Mutating a minibinder against a MarR family regulator

The target is a MarR family transcriptional regulator from Eubacteriales.

Target sequence: MTTNEASKQVARYYHVWRETNRIYSDWAKKHDISYNALLILYSLWNAKHYCTQKMICDQWMLPKQTVNTILKEFEKKELVFFGSTPYDHRKRGIRLTDAGIAYAQDVIPKLMELETQAMEKMGKDRADALIENTALFIDYFKEGMNHE

Starting binder sequence: LRRLAARLTSKYRKRDLTVGQVAEAILADLRAEGHPDLAEAVRRAYERFAARNGSGSTTRKAKNDFLFAFDVAVDEFEESQ

In silico complex, binder last:
Amino acid sequence: MTTNEASKQVARYYHVWRETNRIYSDWAKKHDISYNALLILYSLWNAKHYCTQKMICDQWMLPKQTVNTILKEFEKKELVFFGSTPYDHRKRGIRLTDAGIAYAQDVIPKLMELETQAMEKMGKDRADALIENTALFIDYFKEGMNHE
Amino acid sequence: LRRLAARLTSKYRKRDLTVGQVAEAILADLRAEGHPDLAEAVRRAYERFAARNGSGSTTRKAKNDFLFAFDVAVDEFEESQ
């Protein structure tokens, strides 16, 4: 592949990536929440026991201030509550309230269903190829960055 | 059991009760609704909580901390089934 051909493939890759992000942004807009609020809600819905602010920040590469602001808004709306974790009382955990579960129920499960249905239509081979080839591009990109 | 825990948390979160009174009310509710094994797991979680924090506080922070421990205990019980 020539350098010129490679540059065109990078442009195509980023176009597809932007279209993917638009799907999630549009879903958030449909439900009258910000994109970042959708991500935080997604984490809270899928947490095994609880989230911490650090876990949410790390999962989505979001600034602490951004996550804290949204969590305070959720708390004000009584969608979440905070508490010390039972095995390390110095850690602050975050969980959905009854109202928070009802709210997330209308937003997150349907989004996850649409994601799953799209992946099912891809089929195993195409889904594996998408994931594996994307991971390979990331590895080569990181490799090049390390030699700078 | 997630919705059950969330409902009971919401029921008692803002009540003017001590942590100990909230715990006893939750245990009574769980037993009355036919959840004796869950009630025993929650009782054990409450005993661990009270050993570290006491049971006499009426502050929002203390009650939230107990209710968080309660929610986690329910999750852990469900996973063990």
């Amino acid at each position: 592949m020539t350098t010129n051909e490679a540059s065109k493939q990078v442009a195509r890759y980023y176009h597809v990536w932007r279209e993917t992000n638009r799907i999630y942004s549009d879903w958030a807009k449909k439900h009258d929440i910000s994109y970042n609020a959708l991500l935080i809600l997604y984490s809270l819905w899928n947490a095994k026991h609880y989230c911490t602010q650090k876990m949410i920040c790390d999962q989505w590469m979001l600034p602490k201030q951004t996550v804290n602001t949204i969590l305070k808004e959720f708390e004000k709306k009584e969608l979440v509550f905070f508490g010390s974790t039972p095995y390390d009382h110095r850690k602050r955990g975050i969980r959905l309230t009854d109202a928070g579960i009802a709210y997330a129920q209308d937003v997150i499960p349907k989004l996850m269903e649409l994601e799953t249905q799209a992946m099912e239509k891809m089929g195993k081979d195409r889904a594996d190829a998408l994931i594996e080839n994307t991971a390979l591009f990331i590895d080569y990109f990181k490799e090049g960055m390390n030699h700078e | 059991l997630r919705r059950l825990a969330a409902r009971l948390t919401s029921k008692y979160r803002k009540r003017d009760l001590t942590v100990g009174q909230v715990a006893e009310a939750i245990l009574a509710d769980l037993r009355a609704e036919g959840h004796p094994d869950l009630a025993e797991a929650v009782r054990r979680a409450y005993e661990r909580f009270a050993a570290r924090n006491g049971s006499g506080s009426t502050t929002r922070k203390a009650k939230n901390d107990f209710l968080f421990a309660f929610d986690v205990a329910v999750d852990e019980f469900e996973e063990s089934q």

Every structure and effect described here comes from computational prediction, not from measurement.

Mutant 1. Carrying Asp65 to Asn and Phe68 to Met, both in helix 4, the binder is predicted to attach more firmly. Asn65 keeps the hydrogen bond to the backbone of target Ser84 and adds another bond and packing with that serine. Met68 still covers the target's strand residues Phe81, Gly83, Gly93, Ile94 and Arg95, but leaves Tyr50 and Thr85. Either mutation could be responsible, and this design becomes the template for further mutations.

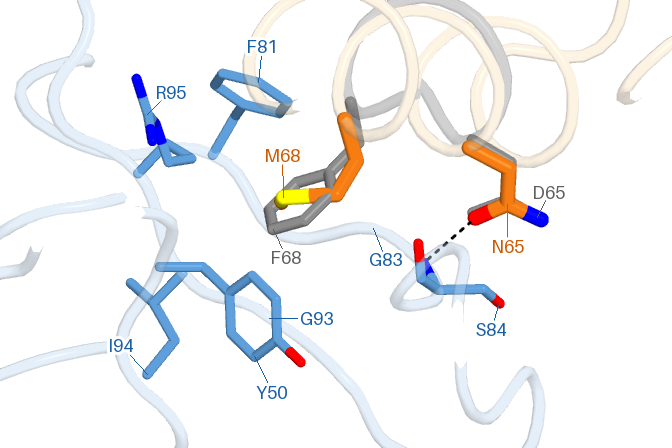
Asp65 to Asn and Phe68 to Met near target Phe81, Ser84 and Arg95, with old side chains gray, new ones orange and target residues blue. Throughout, dashed lines are the polar contacts of just the one model drawn; some don't hold up in repeat predictions, and the text doesn't count them.

Mutant 2. Introducing Asn64 to His and Leu67 to Ala sharply lowers predicted affinity. Both template residues lean on target Phe81, and the mutant cannot be placed reliably. Alanine may remove useful hydrophobic cover, or histidine may fit poorly.

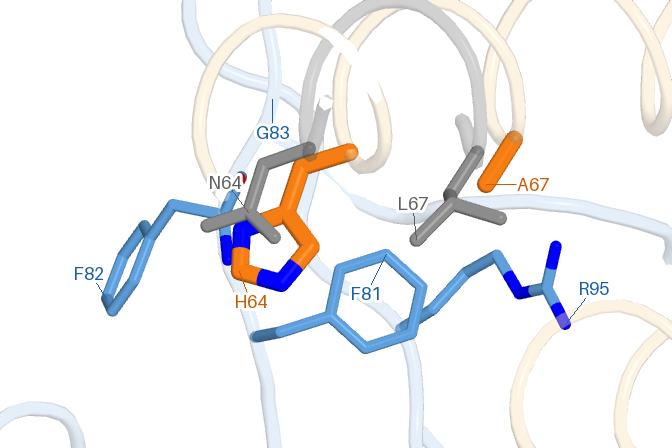
Asn64 to His and Leu67 to Ala beside target Phe81, Phe82 and Gly83.

Mutant 3. Bearing Lys14 to Asp, the binder is expected to bind about as strongly as the template. This binder loop position trades a salt bridge with target Glu78 for a close pairing of negative charges, which suggests the bridge contributes little. The template keeps Lys14.

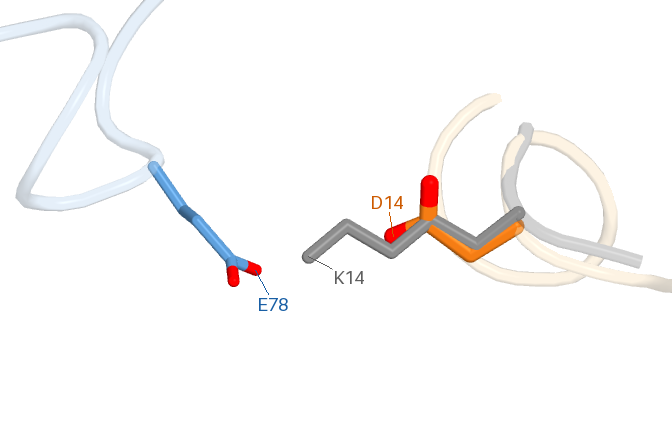
Lys14 to Asp beside target Glu78.

Mutant 4. Met68 to Trp with Glu76 to Ser is modelled as far looser than the template. No trustworthy pose emerges. The indole may crowd the target strands where Met68 lies, while serine may be too short to keep Glu76's hydrogen bond and packing with target Tyr87.

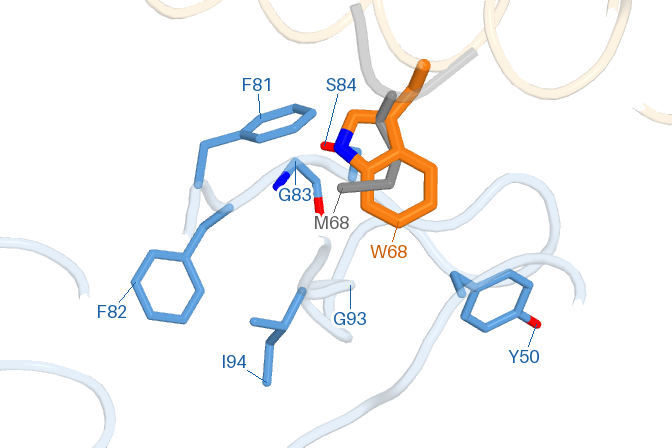
Met68 to Trp among target Tyr50, Phe81, Gly83 and Gly93.

Mutant 5. Carrying Asn64 to Trp, the binder is predicted to attach far less firmly. Asn64 rests against target Phe81, whereas tryptophan only grazes the target's Glu75, Phe81, Phe82 and Gly83. The large ring apparently finds no snug place along this strand.

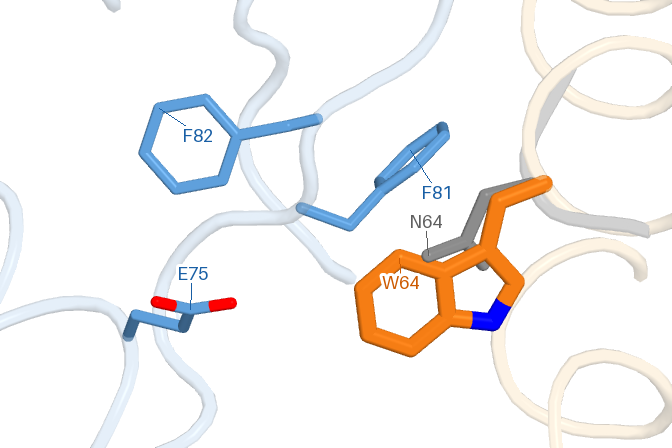
Asn64 to Trp near target Glu75, Phe81 and Phe82.

Mutant 6. Introducing Met68 to Trp and Asp71 to Leu lowers predicted affinity. Trp68 touches more of the target than methionine does and hydrogen bonds to its Ser84 backbone. Leu71 lies against target Phe81 and Arg95 but gives up the salt bridge to that arginine. Broader contact need not mean a better fit, though neither mutation can be blamed alone.

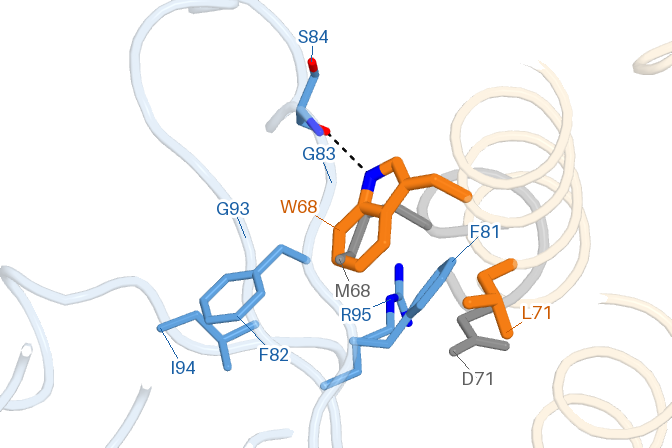
Met68 to Trp and Asp71 to Leu near target Phe81, Ser84 and Arg95.

Mutant 7. Bearing Lys61 to Gln and Leu67 to Phe, both in helix 4, the binder is expected to bind more strongly. Lys61 has no stable partner, while Gln61 hydrogen bonds to the backbone of target Phe82. Phe67 keeps leucine's contact with target Phe81, now between two aromatic residues, and binder Met68 reaches target Tyr50. The amide and the ring are both plausible contributors, and both join the template.

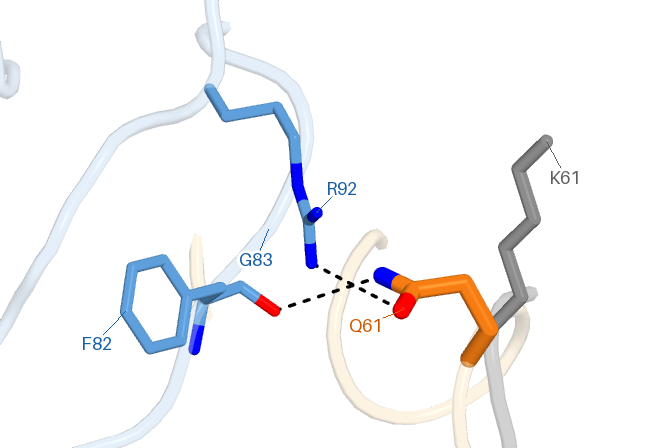
Lys61 to Gln near target Phe82, Gly83 and Arg92.

Mutant 8. Lys14 to Ile with Met68 to His is modelled as far looser than the template, with no dependable pose. Since binder Lys14 loses its bridge to target Glu78 harmlessly in mutant 3, suspicion falls on His68, a rigid polar ring replacing a flexible nonpolar chain. An effect of isoleucine cannot be excluded.

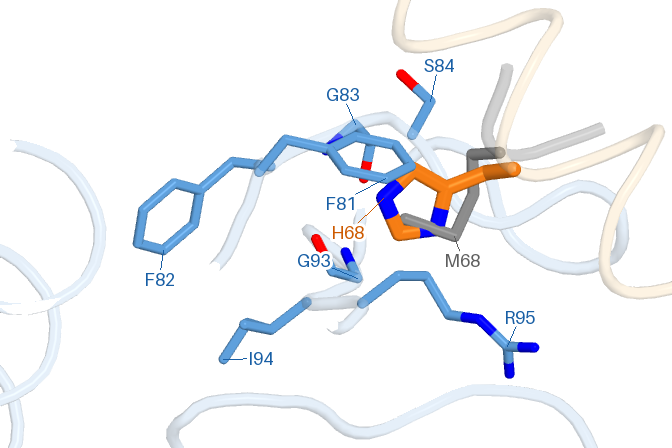
Met68 to His among target Phe81, Gly83, Gly93 and Ile94.

Mutant 9. Carrying Ala6 to Glu in helix 1, the binder is predicted to attach with about equal firmness. Position 6 moves its contact from target Asp98 to Ile101, which binder Arg2 and Arg3 no longer touch. Binder Thr9 gains contacts with target Phe81 and Arg95, so gains and losses may cancel. The template keeps Ala6.

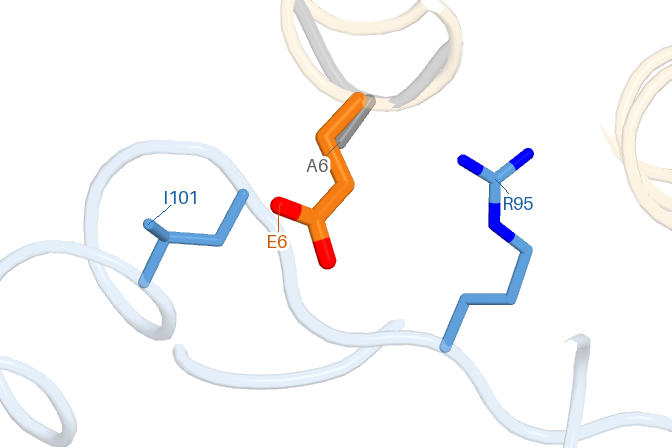
Ala6 to Glu near target Arg95 and Ile101, with the old binder laid onto the new pose.

Mutant 10. Introducing Ala6 to Thr and Glu79 to Ser greatly lowers predicted affinity. Thr6 also takes over target Ile101 from binder Arg2 and Arg3, and Ser79 loses a faint contact with target Lys48 and His49. The helix 1 changes resemble those tolerated in mutant 9, so the contacts do not explain such a large drop.

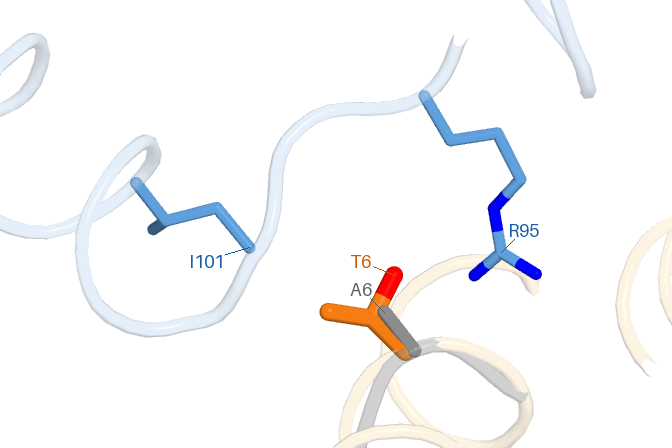
Ala6 to Thr near target Arg95 and Ile101, with the old binder laid onto the new pose.

Mutant 11. Bearing Met68 to Phe and Asp71 to Gln, the binder is expected to bind less strongly. Phe68 keeps methionine's partners and adds target Pro86. Gln71 touches target Phe81 and replaces the salt bridge to target Arg95 with a hydrogen bond. Like mutant 1, this fits a preference for methionine without isolating it.

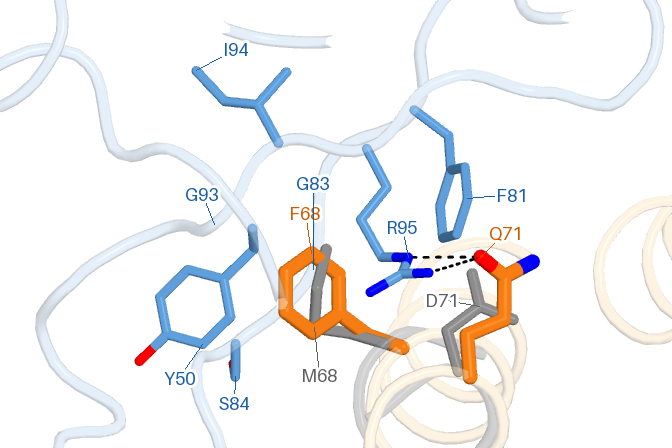
Met68 to Phe and Asp71 to Gln near target Tyr50, Phe81 and Arg95.

Mutant 12. Lys14 to Met with Gln61 to Asp is modelled as looser than the template. Neither new residue holds a contact, so the links to target Glu78 and the Phe82 backbone both disappear. Given mutant 3, position 61 is the likelier cause: aspartate is shorter than glutamine and lacks its hydrogen bond donor.

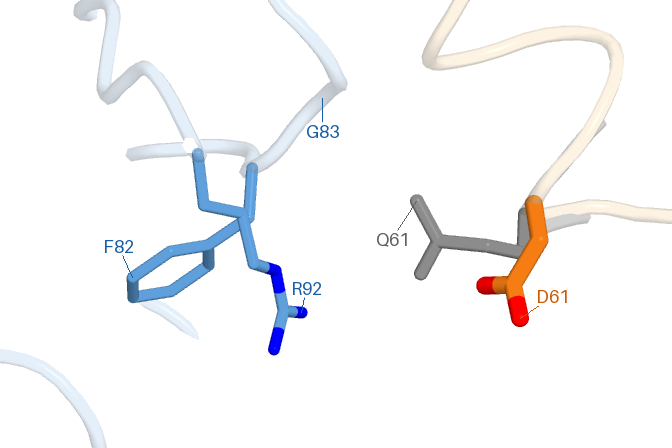
Gln61 to Asp near target Phe82, Gly83 and Arg92.

Mutant 13. Carrying Asp75 to Phe in helix 4, the binder is predicted to attach less firmly. The salt bridge with target Arg95 gives way to packing against the target's loop residues Lys48 and His49. A ring on these polar side chains seems a poor trade for the charge pair.

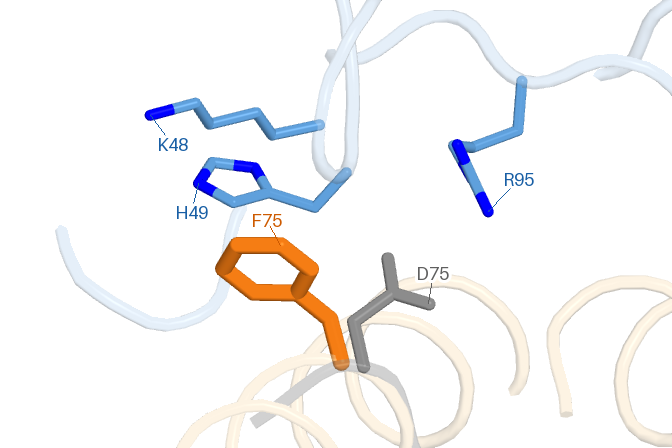
Asp75 to Phe near target Lys48, His49 and Arg95.

Mutant 14. Introducing Asp71 to Glu raises predicted affinity. The longer side chain keeps the salt bridge with target Arg95 and also reaches target Phe81. Further along helix 4, binder Asp75, Glu76 and Glu79 all gain contacts with target His49, hinting that the helix sits better overall. Glu71 joins the template.

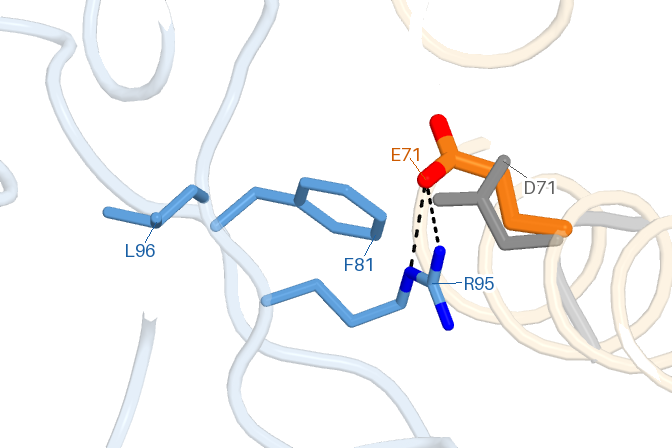
Asp71 to Glu near target Phe81, Arg95 and Leu96.

Mutant 15. Bearing Glu71 to Ala, the binder is expected to bind with roughly unchanged strength. Alanine still touches target Arg95 but loses the salt bridge and the contact with target Phe81. Neither looks essential, so the previous gain may owe more to removing aspartate, which favors helices less than glutamate or alanine does. The template keeps Glu71.

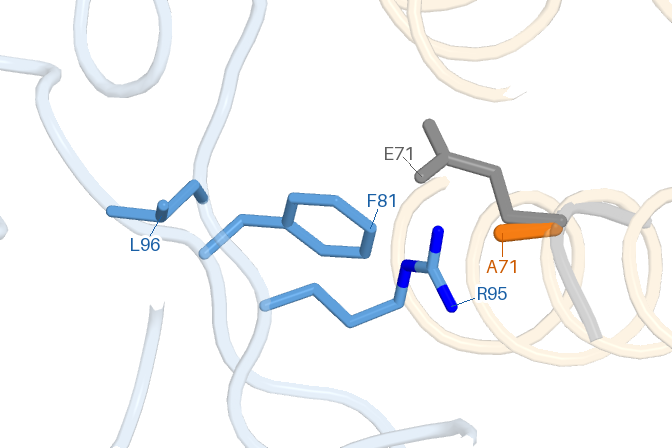
Glu71 to Ala near target Phe81, Arg95 and Leu96.

Mutant 16. Arg52 to His with Asn64 to Leu is modelled as about level with the template. His52, in helix 3, stays against target His89 without arginine's hydrogen bond, and Leu64 preserves the contact with target Phe81. Retaining the packing may be enough at both sites. Neither mutation is kept.

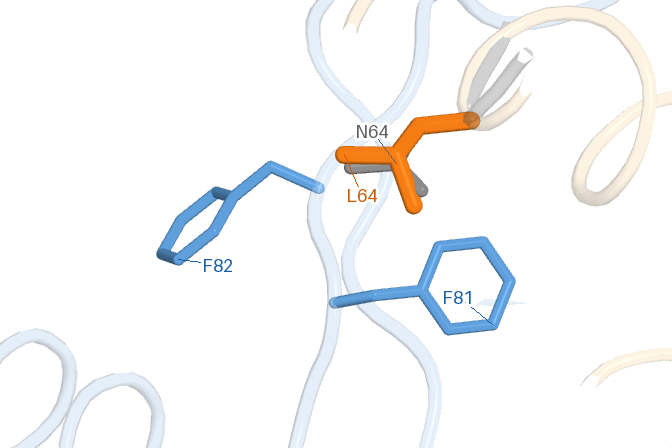
Asn64 to Leu beside target Phe81 and Phe82.

Mutant 17. Carrying Asn65 to Leu, the binder is predicted to attach far less firmly, and its placement becomes uncertain. Leucine is close to asparagine in size, but its side chain cannot hydrogen bond to target Ser84. This single mutation points to those bonds as an anchor.

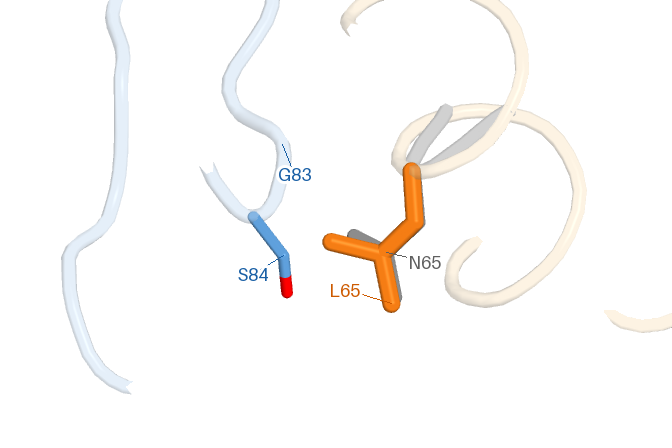
Asn65 to Leu near target Gly83 and Ser84, with the mutant laid onto the template's pose.

The best design is mutant 14, predicted to bind far better than the start, with a confidently modelled interface. It carries Lys61 to Gln, Asp65 to Asn, Leu67 to Phe, Phe68 to Met and Asp71 to Glu.

Final binder sequence: LRRLAARLTSKYRKRDLTVGQVAEAILADLRAEGHPDLAEAVRRAYERFAARNGSGSTTRQAKNNFFMAFEVAVDEFEESQ

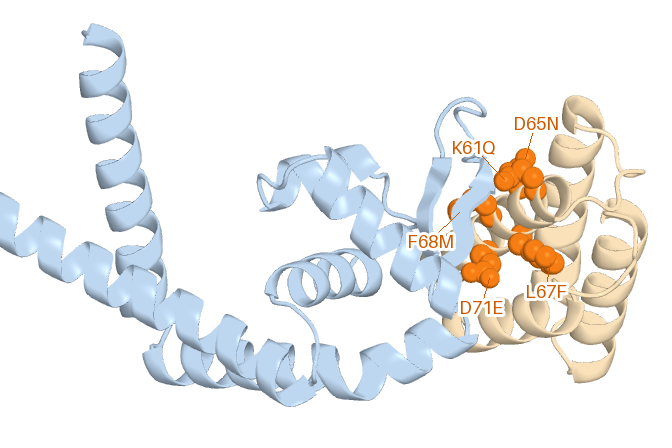
The whole final complex, with the target pale blue, the binder pale orange and side chains that differ from the start as orange spheres.

The predictions favor a binder that lays helix 4 across the target's strands. Single mutations give the clearest support to a hydrogen bonding side chain, asparagine, at binder position 65 facing target Ser84, and an acid at binder position 75 facing target Arg95. Paired mutations suggest flexible Met68 over target Gly83 and Gly93, aromatic Phe67 against target Phe81, and an amide at binder position 61, although its bond to target Phe82 is not evident in the final model.

Elsewhere on the binder, position 71 does well with glutamate or alanine, position 64 accepts a medium side chain such as asparagine or leucine, and the charge at 14 matters little. The predictions argue against tryptophan at 64 and hydrophobic replacements at 65 or 75. With less certainty, because the mutations come in pairs, they also disfavor rings at 68, aspartate at 61 and alanine at 67.